Designing a minibinder against a peptidase S26 domain-containing protein

The target is a peptidase S26 domain-containing protein.

Target sequence: MALALTLIAGSLIALSVHQKVPAVVYNPSASAPLGYYRTLPATPLKWGDWVLVEAPDFARRLADSRGYLPANVPMIKAVAALAGDRICADGNRITINGTVAAVRLRIDHRGRPLPWWTGCRTLTNGEIFVLNRAAPSSFDGRYFGPMSRQSVLARLVHL

Starting binder sequence: MTEEERREAEIIAKMPPKIEAIRRLAEEKGSSPEALQYALAYFGLLIDPDDDTVFDEALDFLDL

Structure prediction before any mutation:
Amino acid sequence: MALALTLIAGSLIALSVHQKVPAVVYNPSASAPLGYYRTLPATPLKWGDWVLVEAPDFARRLADSRGYLPANVPMIKAVAALAGDRICADGNRITINGTVAAVRLRIDHRGRPLPWWTGCRTLTNGEIFVLNRAAPSSFDGRYFGPMSRQSVLARLVHL
Amino acid sequence: MTEEERREAEIIAKMPPKIEAIRRLAEEKGSSPEALQYALAYFGLLIDPDDDTVFDEALDFLDL
Repeated sequence: MALALTLIAGSLIALSVHQKVPAVVYNPSASAPLGYYRTLPATPLKWGDWVLVEAPDFARRLADSRGYLPANVPMIKAVAALAGDRICADGNRITINGTVAAVRLRIDHRGRPLPWWTGCRTLTNGEIFVLNRAAPSSFDGRYFGPMSRQSVLARLVHL
Repeated sequence: MTEEERREAEIIAKMPPKIEAIRRLAEEKGSSPEALQYALAYFGLLIDPDDDTVFDEALDFLDL
């Protein structure tokens, strides 16, 4: 039946098209400045830029199942580390190049365990580390570690 | 004004009424703050404001 093949092909095309970034996004969450953001090309990036990111698959599924954010919705985070930076997670502390950048919690507001990584790594050219430093409860790199630069959908400017 | 600037201004002008509609319907339903934030994040971060599907799906999170 030609319909089944058309649906499969159409789904792949639709998924590719649906990855297109809107010109403006709205942030309702206190983890970043509230309100509207203009989207811009994802390159170049620098420390402190706001970015729209597709979190790692396990983090997206966890966020969805816990009611933080739907799995198909990207996150707004700030660039905290880029290629050449060294990130470490030891106990509750996240450091970047030896300086404490964030503190993380063992459990969320409902007592459920949060993801936990340990150790140090120096980021490669294809990697990015994101933290909303002013938001102690932000679900970000303090829990899911660095991610691919390709996961950055857009750079954001607060309006 | 460029075509892109005009399009962006149209989007920004259309968003507040829909955001306010989501907030008001959530209040009328007695939705939890968490459910409201989930719906607003869905609409706000996947936006095409001319695409009623995204808006309707945001309302579905509020059981509306």

All structures and binding outcomes here are computed predictions, and none comes from an experiment.

The first variant is I19F. In the binder's first helix, I19 rests against target Y26. How does I19F alter the interaction?

Prediction: The interaction is greatly diminished. The model cannot place the binder reliably, perhaps because a rigid ring does not fit where isoleucine did.

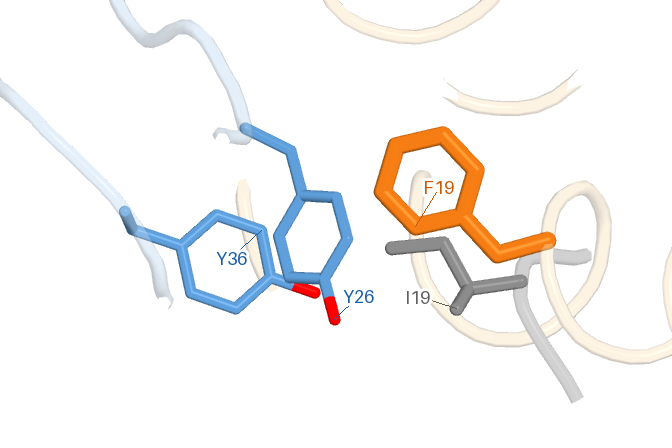
I19F beside target Y26 and Y36, with the old side chain gray, the new one orange and target residues blue. In every panel, a dashed line is a polar contact in that particular model; the text goes by what most predictions agree on, which may be fewer bonds.

E8D/I19A changes two first-helix residues: E8 lies against target V24 and forms a salt bridge with R38, while I19 meets Y26. Does this variant have better affinity than the running best?

Prediction: No, much poorer affinity. No dependable pose emerges. Both side chains are shorter and may fall short of their partners, though their effects cannot be separated.

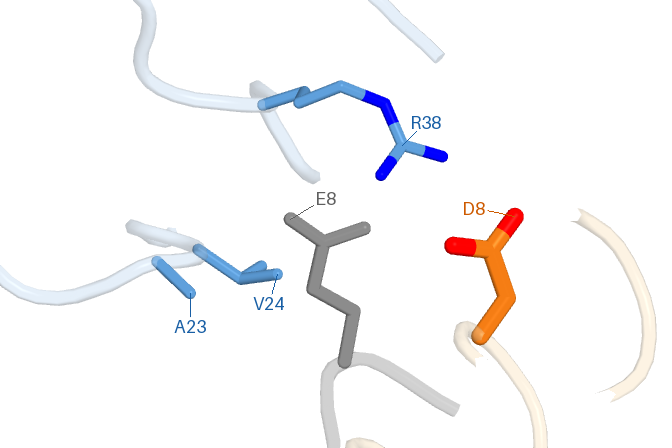
E8D with target A23, V24 and R38, the variant overlaid on the earlier pose.

Q37I alters a second-helix glutamine that grazes target P28 and S29. Does it outperform the running best at binding?

Prediction: No, it underperforms. The binder's placement becomes uncertain. A flexible, polar side chain may suit this target loop better than a branched, nonpolar one.

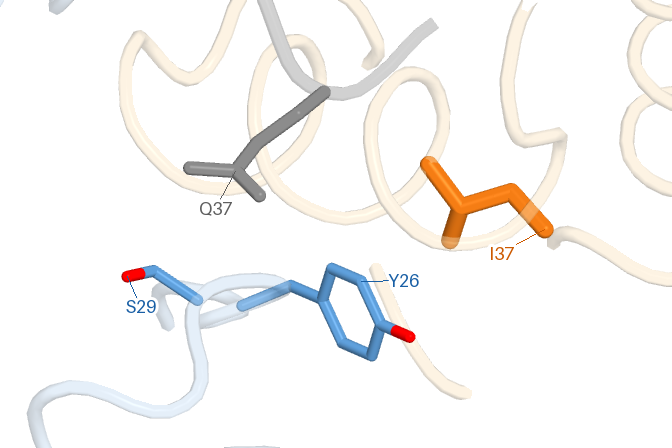
Q37I with target Y26 and S29, the variant overlaid on the earlier pose.

Y38F/A41P also falls in the second helix. Y38 hydrogen-bonds to target D64 and lies along G67, Y68, L69 and P70; A41 brushes P28, L69 and V73. Is the effect on affinity positive, negative or null?

Prediction: Strongly negative. No trustworthy pose is found. Phenylalanine lacks the hydroxyl that bonds to D64, and proline tends to break helices, so either could be responsible.

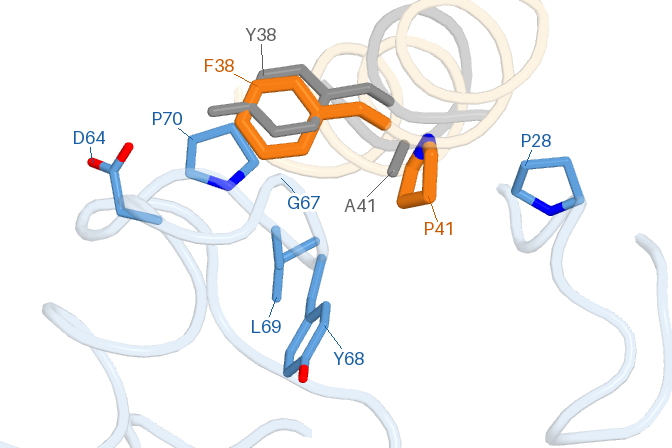
Y38F/A41P with target P28, D64, G67, Y68, L69 and P70.

L45D replaces a leucine, late in the second helix, that nestles against target V25, V73 and I76. What is the expected binding outcome?

Prediction: Probably diminished binding. The model settles on no clear pose. Burying a charge among these nonpolar side chains is likely costly.

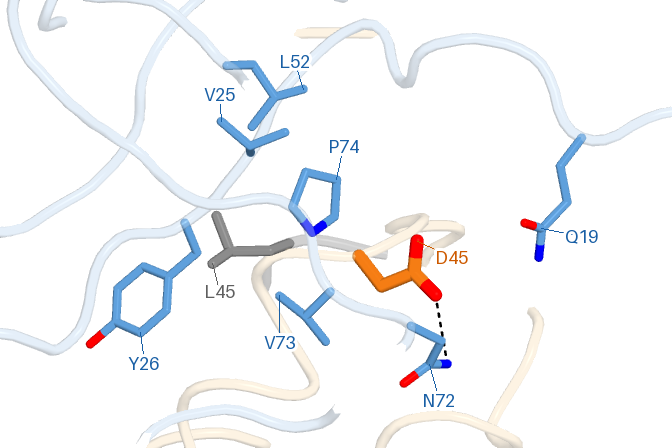
L45D with target Q19, V25, Y26, L52, N72, V73 and P74.

P16H changes a first-helix proline that only skims target Y36. Does it make the association less stable?

Prediction: No, association becomes more stable. H16 hydrogen-bonds to Y36, which proline's side chain cannot do, and removing proline may also steady the helix. The P16H variant becomes the running best.

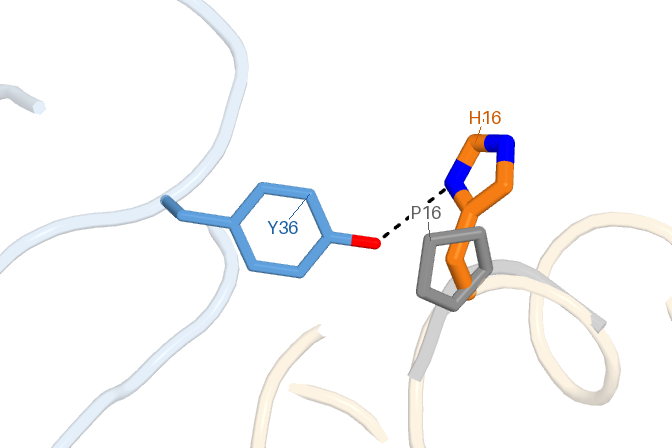
P16H beside target Y36.

In I12F/L46E, first-helix I12 now leans on target Y36, and L46, in the loop after the second helix, lightly touches N72, V73 and P74. How does this pair alter the interaction?

Prediction: The interaction is greatly diminished. F12 still meets Y36, and E46 still grazes N72 and V73, so the contacts explain little. Extra bulk or the new charge could be at fault.

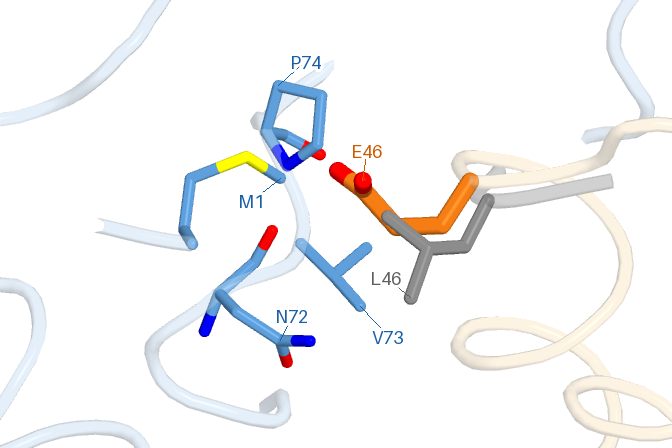
L46E with target M1, N72, V73 and P74.

L40W enlarges a second-helix leucine that sits against target P28. Does it give better affinity than the running best?

Prediction: No, poorer affinity. W40 keeps the P28 contact, but binder R23 loses a hydrogen bond to target Y26. The large ring may disturb its neighbours without adding a partner.

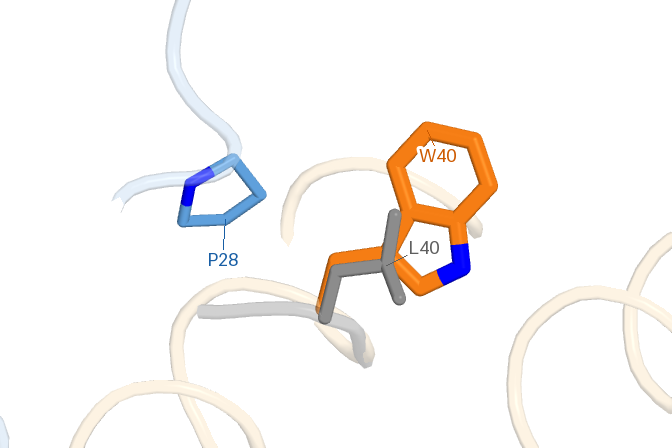
L40W beside target P28.

I19E/L46N replaces I19, now against both target Y26 and Y36, and L46, which brushes N72, V73 and P74. Does this variant outperform the running best?

Prediction: No, it underperforms by a wide margin. The binder adopts a different pose, and neither new residue keeps steady contact. Losing nonpolar packing on the tyrosines is a plausible cause, though L46N may contribute.

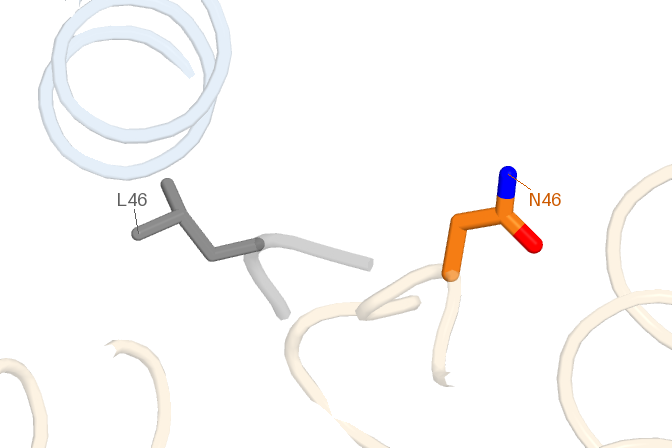
L46N, with the old binder overlaid on the new pose and no target residue near enough to draw.

L45V/V54A trims two binder residues. L45 contacts target V25, V73, P74 and I76, while V54, in the third helix, has no lasting target contact. Is the effect on affinity positive, negative or null?

Prediction: Positive. V45 retains V25, V73 and P74 but gives up I76, and A54 stays off the interface. Valine preserves the nonpolar character that aspartate lacked and may fit more comfortably, but the gain belongs to the pair. Both mutations join P16H in the running best.

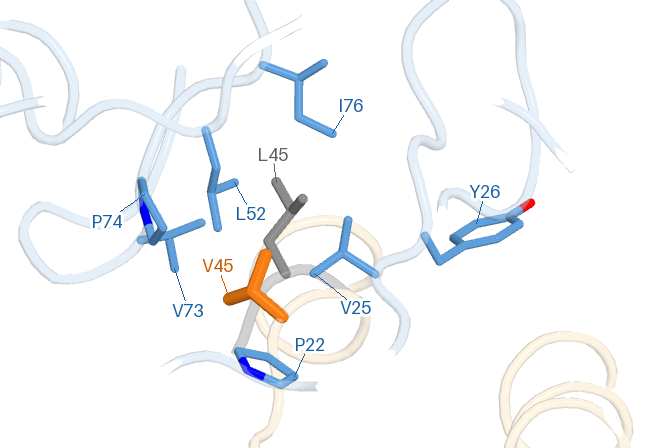
L45V with target P22, V25, Y26, L52, V73, P74 and I76.

E5L/I11K changes the first helix, where E5 grazes target R38 and I11 rests on V24. What is the expected binding outcome?

Prediction: Probably unchanged binding. L5 still grazes R38, and K11 lies on V24, presumably through its hydrocarbon stem. Binder E8 trades packing on R38 for L159, while binder M15 and Q37 pick up V24 and P28, respectively. Neither mutation is kept.

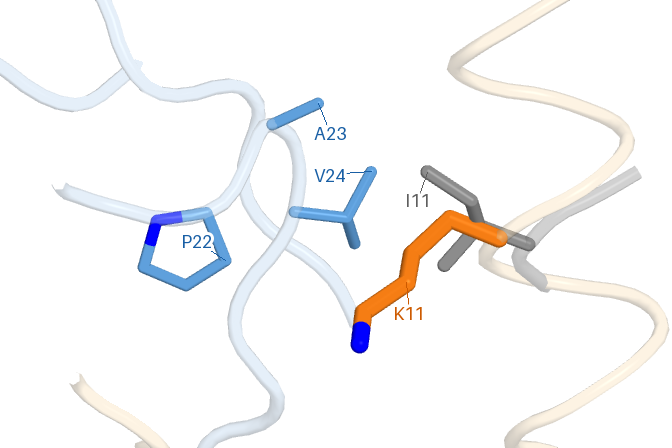
I11K with target P22, A23 and V24.

In E27R/E34G, first-helix E27 has no steady target partner, and second-helix E34 just reaches target G67 and H109. Does this pair make the association less stable?

Prediction: No, association becomes more stable. R27 remains off the interface and G34 only brushes G67, yet binder Q37 and A41 now press on target P28. The second helix may seat better, or reduced negative charge may help; neither mutation is tested alone. Both enter the running best.

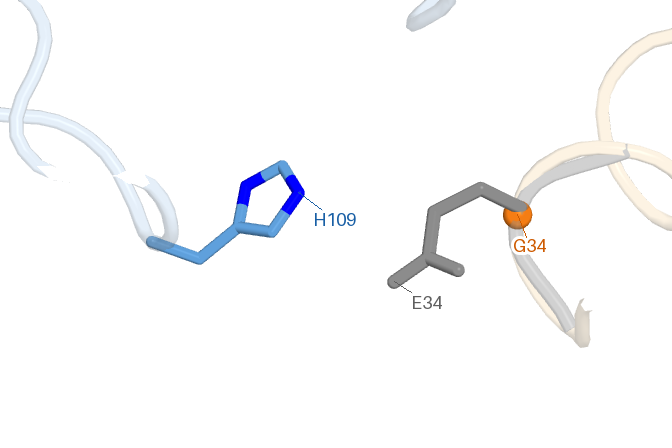
E34G beside target H109.

L40F/G44Y puts two rings in the second helix. L40 touches target P28, and the backbone of G44 hydrogen-bonds to the backbone of target Y26. How does this alter the interaction?

Prediction: The interaction is greatly diminished. F40 meets Y26 and P28, and Y44 meets L52 and V73, but the backbone bond disappears. Binder A41 moves from P28 to P70 and V73, while Q37 loses P28 and Y42 loses V73. Glycine probably permits a close approach that tyrosine blocks, although F40 may share the blame.

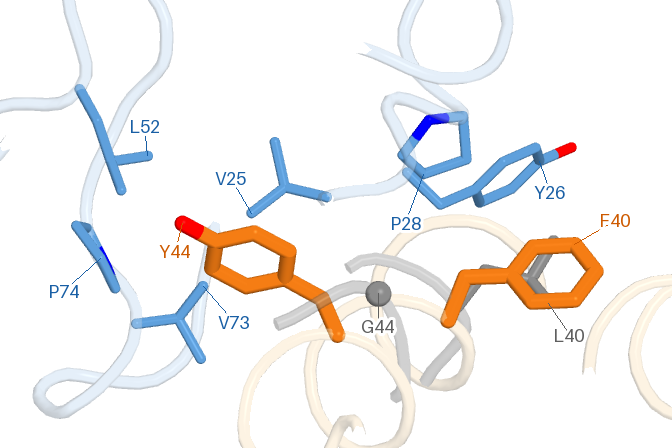
G44Y and L40F with target V25, Y26, P28, L52, V73 and P74.

Y38W replaces the binder tyrosine that hydrogen-bonds to target D64 and lies on G67, L69 and P70. Does it give better affinity than the running best?

Prediction: No, much poorer affinity. W38 spreads over D64 and G67 through P70, but the hydrogen bond is gone. Binder M15 and V45 gain contacts, while A41 loses target P28 and I47 loses P22. Broader packing apparently cannot replace a well-placed hydroxyl, which the earlier F38 also lacked.

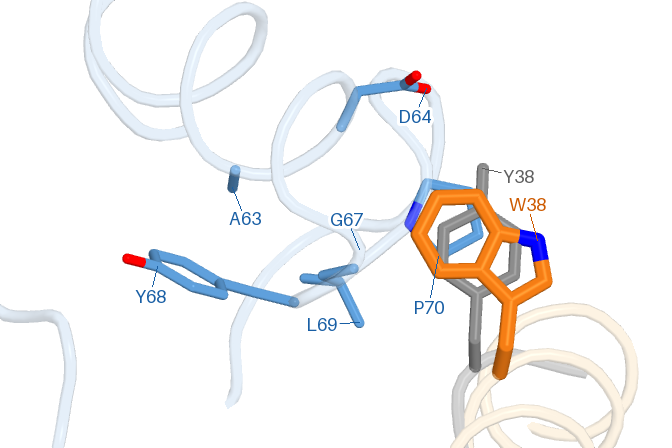
Y38W with target A63, D64, G67, Y68, L69 and P70.

I12A/L46F changes I12, now against target V24 and Y36, and L46, which skims P22. Does this variant outperform the running best?

Prediction: No, it underperforms badly. The pose shifts, and neither new residue holds a contact. Binder M15, A41 and I47 also lose target Y36, P28 and P22, respectively. Alanine may leave a gap under the first helix, though F46 could also contribute.

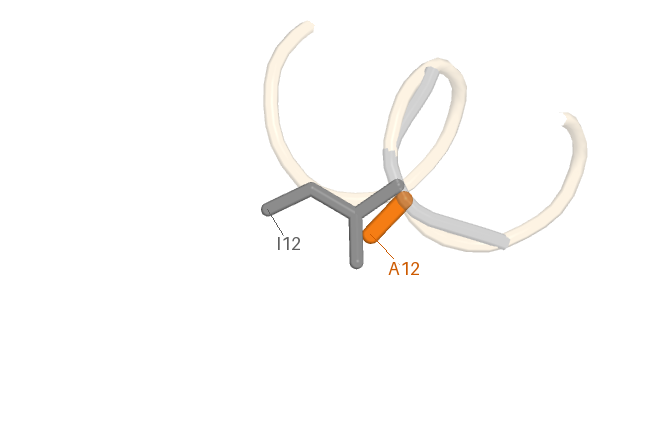
I12A, with the old binder overlaid on the new pose and no target residue near enough to draw.

E5Y swaps the first-helix glutamate that lightly touches target R38. Is its effect on affinity positive, negative or null?

Prediction: Negative. Y5 touches R38 just as lightly, so the contacts do not explain the drop. Lost charge attraction is an incomplete answer, since the variant containing E5L held level.

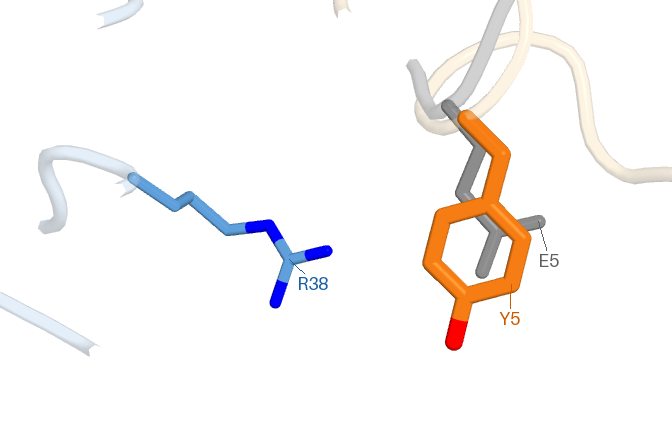
E5Y beside target R38.

Q37W enlarges the binder glutamine that now sits against target P28 and S29. What is the expected binding outcome?

Prediction: Probably much diminished binding. W37 keeps both contacts and hydrogen-bonds to the backbone of target Y68, while binder Y38 gains bonds to the backbones of D64 and L69. However, binder A41 loses P28. The ring may unseat the helix; as with Q37I, a more hydrophobic residue serves less well than glutamine.

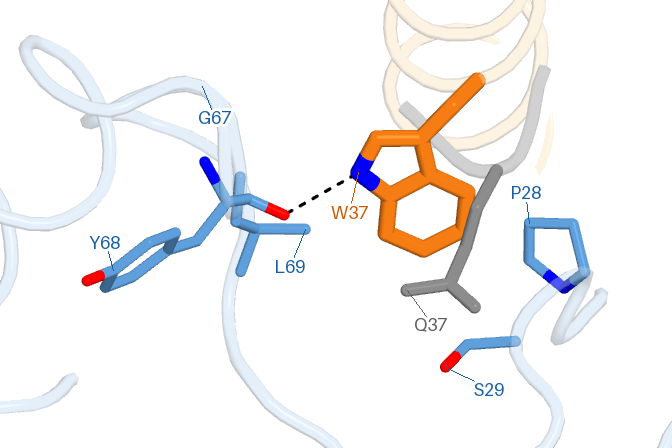
Q37W with target P28, S29, G67, Y68 and L69.

Y38P/Y42E replaces two second-helix tyrosines. Y38 bonds to target D64 and covers G67, L69 and P70, while Y42 rests on P70 and V73. Does this make the association less stable?

Prediction: Yes, association becomes far less stable. No reliable pose remains. Both rings around P70 and the hydroxyl for D64 are removed, and proline may also distort the helix.

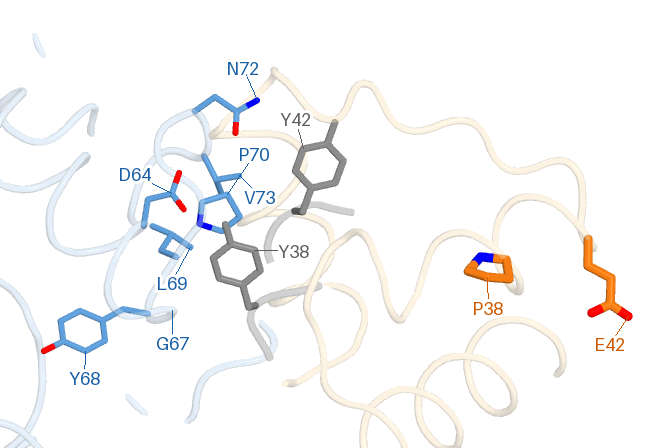
Y38P/Y42E with target D64, G67, Y68, L69, P70, N72 and V73, the variant overlaid on the earlier pose.

The best design overall carries P16H/E27R/E34G/L45V/V54A. It is predicted to bind far better than the start, with a confidently modelled interface.

Final binder sequence: MTEEERREAEIIAKMHPKIEAIRRLAREKGSSPGALQYALAYFGVLIDPDDDTAFDEALDFLDL

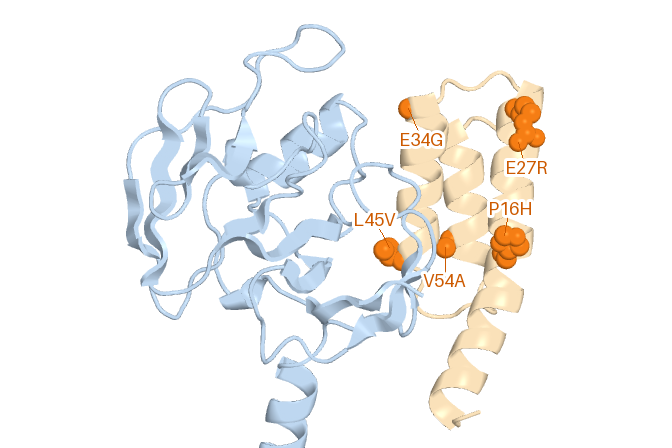
The final complex, with the target pale blue, the binder pale orange and side chains that differ from the start as orange spheres.

The predictions favor a first helix that covers target V24, Y26 and Y36 with medium-sized nonpolar residues, especially I12 and I19, supported by I11 and M15. Polar partners complete this face: binder E8 pairs with target R38, H16 with Y36, and R23 with Y26. Of the retained mutations, only P16H shows a predicted gain on its own.

On the second helix, they favor Y38 bonding to target D64, Y42 against P70 and V73, and Q37, L40 and A41 around P28. Glycine at binder position 44 appears to allow the backbone bond to target Y26, and a compact nonpolar residue at 45 suits V73 and P74. Just beyond, binder I47 meets target K20 and P22.

The predictions discourage larger rings at binder positions 19, 37, 38 and 40, tyrosine at 5, and aspartate at 45. Bulk at 44, proline in the second helix and replacing I12 or L46 also look unfavorable, though these appear only in paired mutations. Overall, the modelled target rewards close fit and well-placed hydrogen bonds more than added bulk.